# Designing a nanobody against a bacterial cupin domain

A site built mostly from loops, with acids and arginines close to prolines and histidines, poses a chemical problem: covering nonpolar surface is favorable, but burying a charge without a partner is costly. This site belonged to a bacterial cupin domain-containing protein, and the binder was a nanobody. All structures and binding effects described here were computed, not measured.

Target sequence: MSERDVFPDFIRALPMVDSPLASLRGWMLQTGQALAMFYEIPDGVDVPEHAHGAQWGVVLEGSIDFTIGGETRTYGRGDAYFVPDDVAHSAVIHPGYVGIDVFADADRYRPREED

Starting nanobody: EVQLQASGGGLVQAGGSLRLSCAASGRSISDYAMAWFRQAPGKEREFVTAIGSSGRETSYTDSVKGRFTISRDNAKNTVYLEMNSLKPEDTAVYYCATGETTNIFSLRKPEDIDYWGQGTQVTVSS

Co-folded model of the target and the binder:
């Protein structure tokens, strides 16, 4: 039986990101120097092209088609990806994705208000 | 609630530049993502660009990449759109826009917008 959540309760107790995607869950660990996001995206999502400070991440379950600087690669369980500072990128996140992203912009996201 | 006033439009020759401003009043925009949309004659409003609350995260529609730059000055409660290498197809009324969100991807479609500014006309002649 493998129905356990990938993230344990203490991660799930972190503040959640404010997202327009109702099924997306993202728990936030913010420091003065970086932001770690713990994502569950059961329905998948297409992420439009954008840019920001550097981002590193790892796929824990599922897969993502990541276009970084115009090159598209598919990342699956155990694969890591790196988006250099201010490089334009987009993604197709497939259903069932679970992963961790770390952003050099520590204030990239803010938690849901009044939560 | 929030009032948005776009300004800085005008008539410019192709290849020229303009800088649009969007002054907000009624509340601080420092916690919200902001966007620019435009509406050409006979067309629906379309997304141009958006910027996150800190000013670090940006997204642009393909037709303006490399030519337009969005920025913000939270101390002045103002968002800017620097438009360079203007083309006749950039002719439109430009609107600043926002919602109750910190997420730039929540501002991609007109129906996602909670607050619109009054537009400013940009006309690019050949």
């Amino acid at each position: 039986m493998s129905e356990r959540d990938v993230f344990p309760d203490f991660i799930r107790a972190l503040p959640m990101v404010d997202s327009p995607l109702a099924s997306l869950r993202g728990w936030m660990l913010q420091t003065g120097q970086a932001l770690a996001m713990f994502y569950e995206i059961p329905d998948g999502v297409d992420v439009p092209e954008h840019a920001h400070g550097a981002q590193w991440g790892v796929v824990l379950e599922g897969s993502i088609d990541f276009t970084i600087g115009g090159e598209t690669r598919t990342y699956g369980r155990g694969d890591a990806y790196f988006v250099p500072d201010d490089v334009a990128h987009s993604a197709v996140i497939h259903p069932g994705y679970v992963g961790i992203d770390v952003f050099a912009d520590a204030d990239r996201y803010r938690p849901r208000e009044e939560d | 609630e929030v009032q948005l006033q776009a300004s800085g439009g005008g008539l410019v020759q192709a290849g020229g530049s303009l800088r649009l401003s969007c002054a907000a009043s009624g509340r601080s925009i420092s916690d919200y993502a902001m966007a620019w949309f435009r509406q050409a004659p006979g067309k629906e409003r379309e997304f141009v660009t958006a910027i996150g609350s800190s000013g670090r995260e940006t997204s642009y529609t393909d037709s303006v990449k490399g030519r337009f730059t969005i920025s913000r000055d939270n101390a002045k409660n103002t968002v800017y759109l620097e438009m360079n290498s203007l083309k006749p197809e950039d002719t439109a009324v430009y609107y600043c826009a926002t919602g109750e969100t910190t997420n730039i991807f929540s501002l991609r479609k007109p129906e996602d917008i909670d607050y619109w500014g009054q537009g400013t006309q940009v006309t690019v002649s050949s």

Numbering runs sequentially along each chain, without an antibody scheme. Every edit was made in the binder, on the best design so far, called the current lead.

## CDR1 and CDR3 near the target's Arg110 and Pro20

The first design carried Tyr32Glu, at a CDR1 position with no lasting target contact. Predicted binding was unchanged. The glutamate found no partner either, suggesting that this position contributed little, and the starting design remained the current lead.

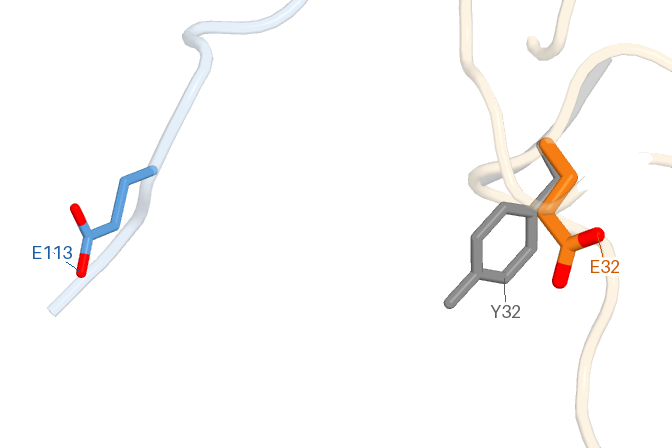
Tyr32Glu is shown near target Glu113, with the old side chain gray, the new one orange and the target blue. Only one of the repeated predictions is pictured each time, with dashes for its possible hydrogen bonds; the text follows the consensus of the predictions, so the two can differ.

Ser106Gly removed a CDR3 side chain that rested against target Pro20. Predicted binding was improved, and this design became the current lead. Glycine only grazed Pro20, but the neighboring binder Phe105 gained contact with target Leu21. Extra backbone freedom may have let the aromatic ring settle against more nonpolar surface.

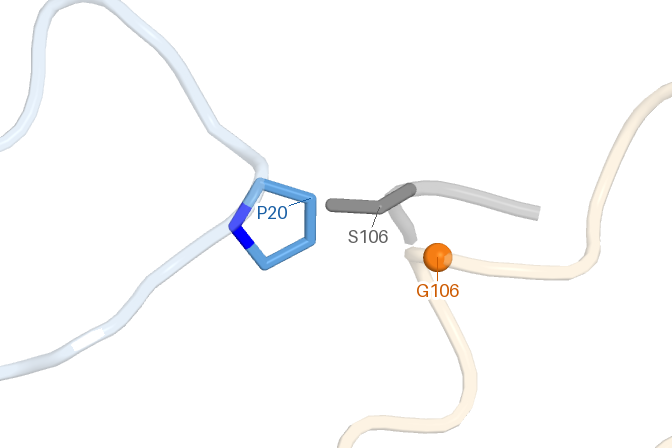
Ser106Gly is shown beside target Pro20.

Thr102Ser took a methyl group from a CDR3 residue lying against target Arg110. The design performed about as well in silico as the current lead and was not kept. Serine made only slight contact with the arginine, so the lost packing apparently mattered little here.

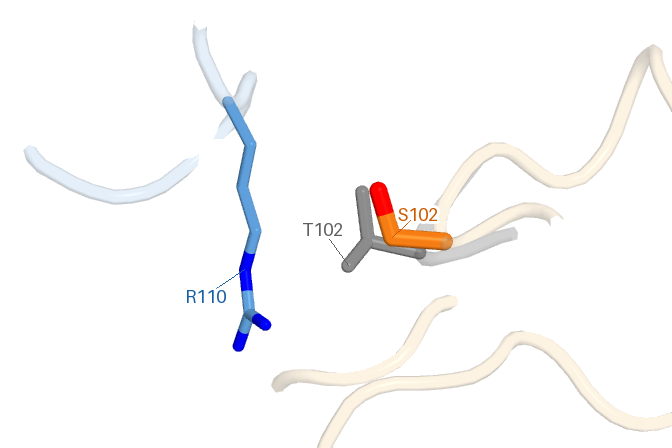
Thr102Ser is shown beside target Arg110.

Asp31Arg and Asn103Met came together. In the current lead, binder Asp31 had no persistent contact, and Asn103 leaned on target Pro20. The pair left predicted binding unchanged and was set aside. Methionine spread across target Val17, Ser19, Pro20 and Tyr109, while Arg31 formed a salt bridge with target Glu113 but also pressed against the like-charged Arg110. Binder Phe105 lost target Leu21, so gains and losses may have cancelled.

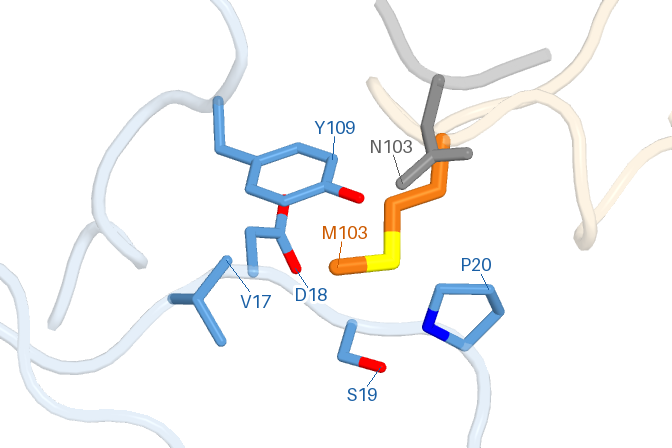
Asn103Met is shown with target Val17, Asp18, Ser19, Pro20 and Tyr109.

## CDR2 and CDR3 along the target's histidine loop

Glu57Leu was paired with Ile104Ser. Binder Glu57, in CDR2, lay against target His52 and formed a salt bridge with target Arg108, whereas Ile104, in CDR3, just brushed target His50. Predicted binding was sharply reduced, and the design was dropped. No reliable complex emerged, so new contacts could not be read. Leucine cannot pair with arginine, which offered one explanation, although the serine may have contributed.

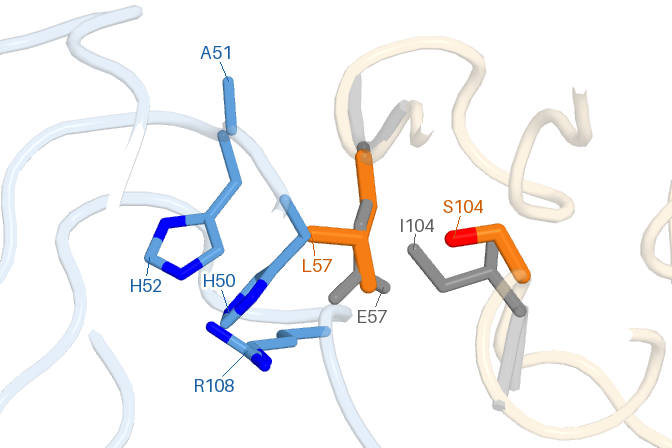
Glu57Leu and Ile104Ser are overlaid on the earlier pose, with target His50, Ala51, His52 and Arg108.

Another design combined Glu57Leu with Thr58Ser, changing both that salt-bridging glutamate and a threonine whose backbone hydrogen-bonded to the backbone of target Ala51. It underperformed badly in silico, gave no dependable pose and was discarded. Serine can make the same backbone bond, so suspicion fell on the edit shared with the previous design, though Glu57Leu was never tested alone.

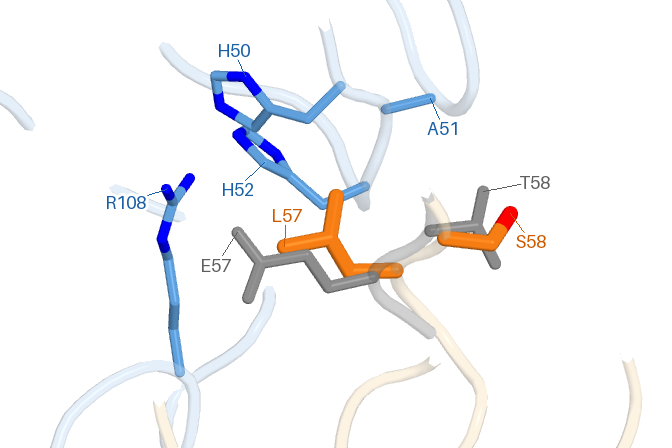
Glu57Leu and Thr58Ser are overlaid on the earlier pose, with target His50, Ala51, His52 and Arg108.

Arg108Ile altered the binder's own Arg108, a CDR3 residue resting on target Pro48. This single edit was predicted to weaken binding greatly and was not retained. The complex could no longer be modelled with confidence. That modest contact did not explain so large a loss; the arginine's reach or charge may also have supported the loop's shape.

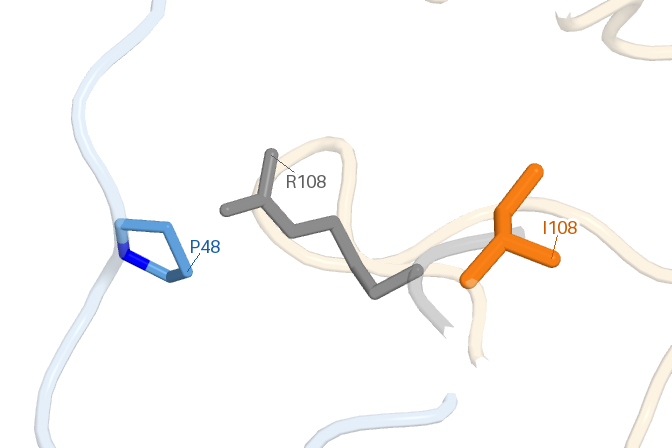
Arg108Ile is overlaid on the earlier pose, beside target Pro48.

Thr58Pro, Thr102Gln and Phe105Gln were introduced at once. Binder Thr58 supplied the backbone bond to target Ala51, Thr102 met target Arg110, and Phe105 covered target Leu21, Val47, Pro48 and His50. Predicted binding fell steeply, leaving the current lead in place. No trustworthy pose remained. Proline lacks a backbone amide hydrogen, and glutamine is a poor substitute for an aromatic ring on a largely nonpolar patch, but the edits could not be judged separately.

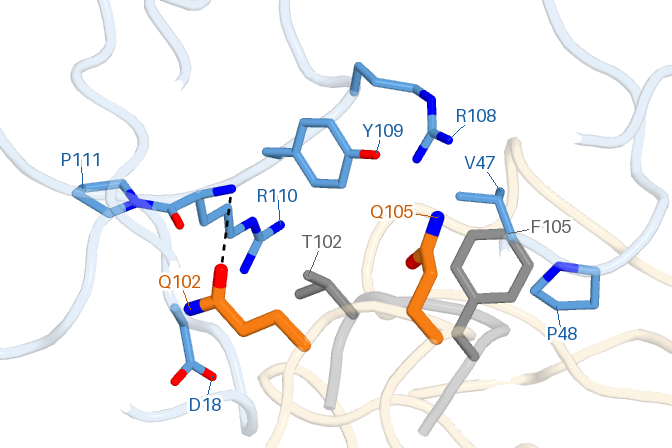
Phe105Gln and Thr102Gln are shown with target Asp18, Val47, Pro48, Arg108, Tyr109, Arg110 and Pro111.

## CDR2 and CDR3 facing the target's charged loops

Ser53Pro accompanied a return to Thr102Ser. Binder Ser53, in CDR2, had no regular partner, while Thr102 lay against target Arg110. This design outperformed the current lead in silico and replaced it. Pro53 lightly touched Arg110, and Ser102 packed against it. Because Thr102Ser alone had been neutral, the gain probably came from the proline, perhaps by stiffening CDR2, or from the two edits cooperating.

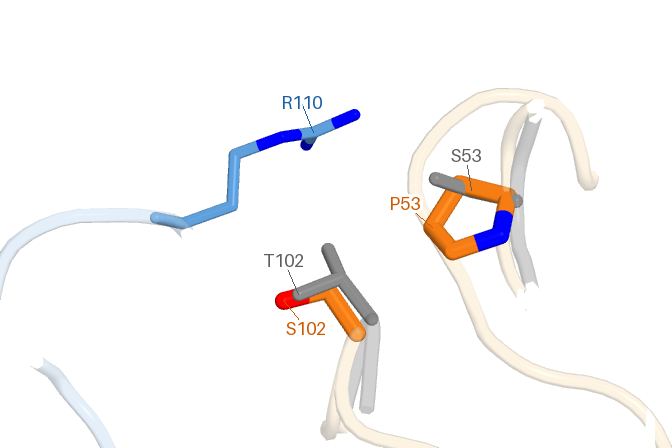
Thr102Ser and Ser53Pro are shown beside target Arg110.

Next came Arg56Gln with Gly106Arg. Binder Arg56, in CDR2, formed salt bridges with target Asp85 and Asp105, and Gly106 skimmed target Pro20. The edits were predicted to weaken binding severely and were abandoned. With no convincing pose, two explanations stayed open: neutral glutamine could not balance the clustered acids, and a bulky arginine might have crowded Pro20.

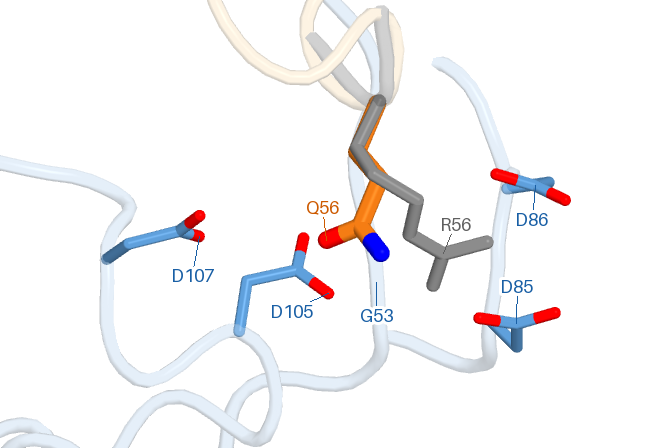
Arg56Gln is overlaid on the earlier pose, with target Gly53, Asp85, Asp86, Asp105 and Asp107.

## CDR3 and its neighbors around the target's Asp18 loop

Asn103Met, Pro110Ala and Asp114Leu changed three CDR3 positions. Binder Asn103 rested on target Pro20, while Pro110 and Asp114 had no sustained target contact. Predicted binding was greatly improved, making this the current lead.

Met103 again covered target Val17, Ser19, Pro20 and Tyr109, a surface suited to a long, flexible, nonpolar side chain. Binder Thr101 and Ser102 gained hydrogen bonds to target Asp18. Binder Glu57 gained packing on target His50 and lost it on target Arg108, while keeping the salt bridge, and Phe105 left target Val47 and Pro48. Ala110 and Leu114 stayed clear of the target but may have helped the loop rearrange. Methionine had brought no net gain alongside Asp31Arg, so the credit belonged to the combination.

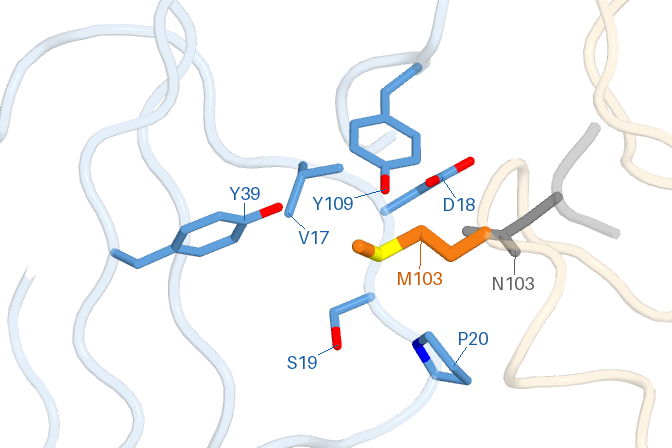
Asn103Met is shown with target Val17, Asp18, Ser19, Pro20, Tyr39 and Tyr109.

Gly106Ser restored the original serine where glycine made only glancing contact with target Pro20. Predicted binding was essentially unchanged, and glycine was kept. Serine packed on Pro20, while binder Met103 and Phe105 lost contact with it, an apparently even trade. Glycine's earlier advantage therefore seemed to depend on the surrounding loop.

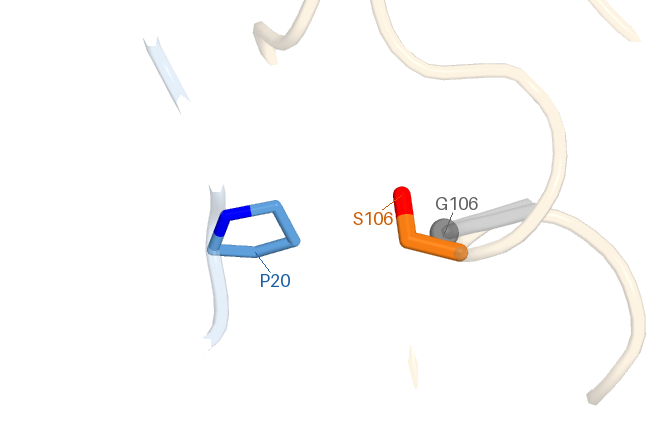
Gly106Ser is shown beside target Pro20.

Glu57Ser, Ser59Lys and Met103Leu formed the next design. Binder Glu57 contacted both target histidines and paired with target Arg108. Ser59 hydrogen-bonded to the backbone of target Glu49 and touched His50, and Met103 covered the patch around target Pro20. The design fell far behind in silico and was not pursued. Its placement on the target was uncertain. Removing Glu57 had once more accompanied a large loss, although a long lysine or a branched leucine could also have fitted poorly.

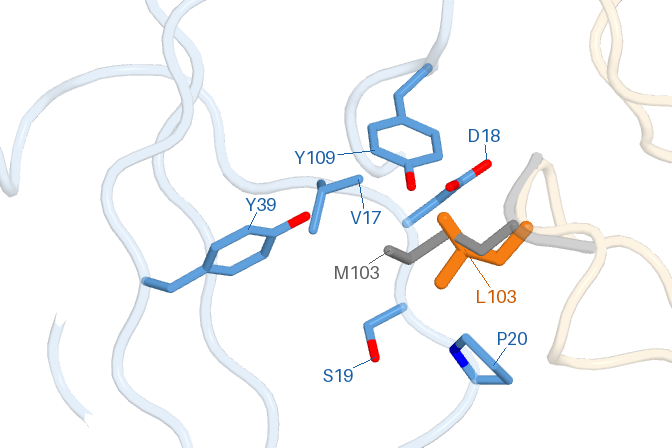
Met103Leu is overlaid on the earlier pose, with target Val17, Asp18, Ser19, Pro20, Tyr39 and Tyr109.

Pro53Ile, Arg56Tyr and Ser102Leu were tried together. Binder Pro53 lay on target Arg110, and Arg56 paired with target Asp85, Asp86 and Asp105. Ser102 hydrogen-bonded to target Asp18 and the Arg110 backbone, and packed against Tyr109 and Arg110. Predicted binding was much reduced, so the current lead stood. No credible pose was obtained. Tyrosine lacks arginine's charge and leucine lacks serine's hydroxyl, so lost polar pairing was a plausible cause, though no edit was isolated.

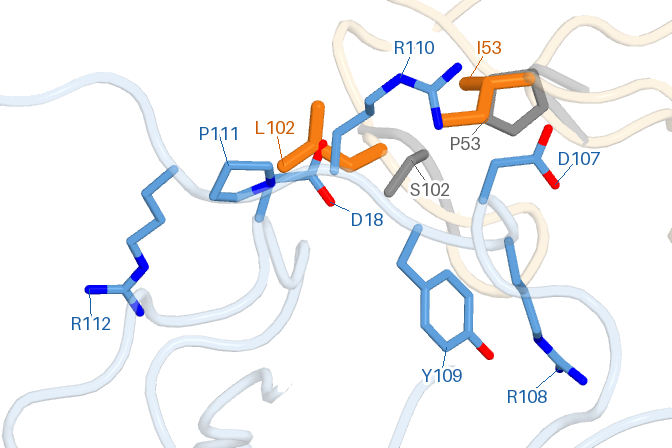
Ser102Leu and Pro53Ile are overlaid on the earlier pose, with target Asp18 and the stretch from Asp107 to Arg112.

Ser102Thr, Met103Asn and Gly106Ser returned three positions to their starting residues. Binder Ser102 had linked target Asp18 and Arg110, Met103 had spanned the patch from Val17 to Tyr109, and Gly106 had grazed Pro20. This design underperformed by a wide margin in silico and was not adopted.

Thr102 retained only packing on target Arg110, and Asn103 and Ser106 scarcely reached Pro20. Binder Thr101 lost its bond to target Asp18, Pro53 lost Arg110, and Phe105 moved from Pro20 back to Val47 and Pro48. Since Gly106Ser alone had been neutral, positions 102 and 103 probably helped hold the rearranged loop.

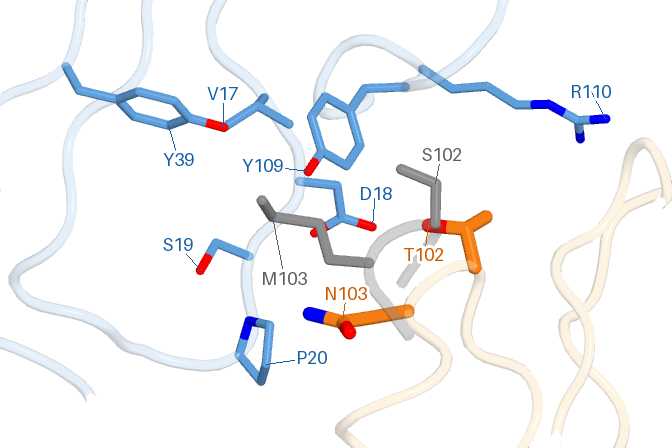
Met103Asn and Ser102Thr are shown with target Val17, Asp18, Ser19, Pro20, Tyr39, Tyr109 and Arg110.

## The whole interface

The best design overall carried Ser53Pro, Thr102Ser, Asn103Met, Ser106Gly, Pro110Ala and Asp114Leu. It was predicted to bind far more strongly than the starting nanobody, with a confidently modelled interface.

Final nanobody: EVQLQASGGGLVQAGGSLRLSCAASGRSISDYAMAWFRQAPGKEREFVTAIGPSGRETSYTDSVKGRFTISRDNAKNTVYLEMNSLKPEDTAVYYCATGETSMIFGLRKAEDILYWGQGTQVTVSS

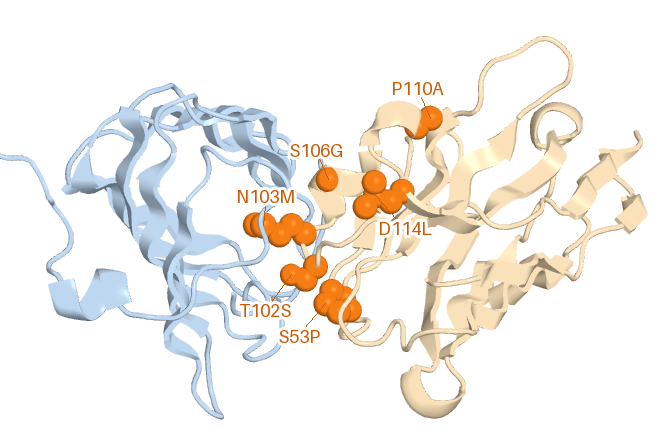
The final complex is shown with the target pale blue, the binder pale orange and the side chains that differ from the start as orange spheres.

The predictions favored a charge-matched CDR2, with binder Arg56 facing target Asp85, Asp86 and Asp105, and binder Glu57 facing target Arg108 and the histidines. Binder Thr58 and Ser59 hydrogen-bonded to the target backbone at Ala51 and Glu49. Nearby, binder Asp31 and Pro53 met target Arg110, and framework Lys65 paired with target Glu49.

In CDR3, they favored a small hydroxyl side chain at 102 between target Asp18 and Arg110, and a flexible nonpolar one at 103 over target Val17, Pro20 and Tyr109. Binder Phe105 supplied an aromatic ring against target Pro20, Leu21, Leu24 and Val45, with a small residue beside it at 106. Ala110 and Leu114 belonged to the favored combination, though their separate roles were unknown.

The clearest single edit to avoid was Arg108Ile in the binder. The predictions also disfavored designs that removed the charge at 56 or 57, put proline at 58, made 105 polar, or added bulk at 102 or 106, although each of these changes was tested only alongside other edits.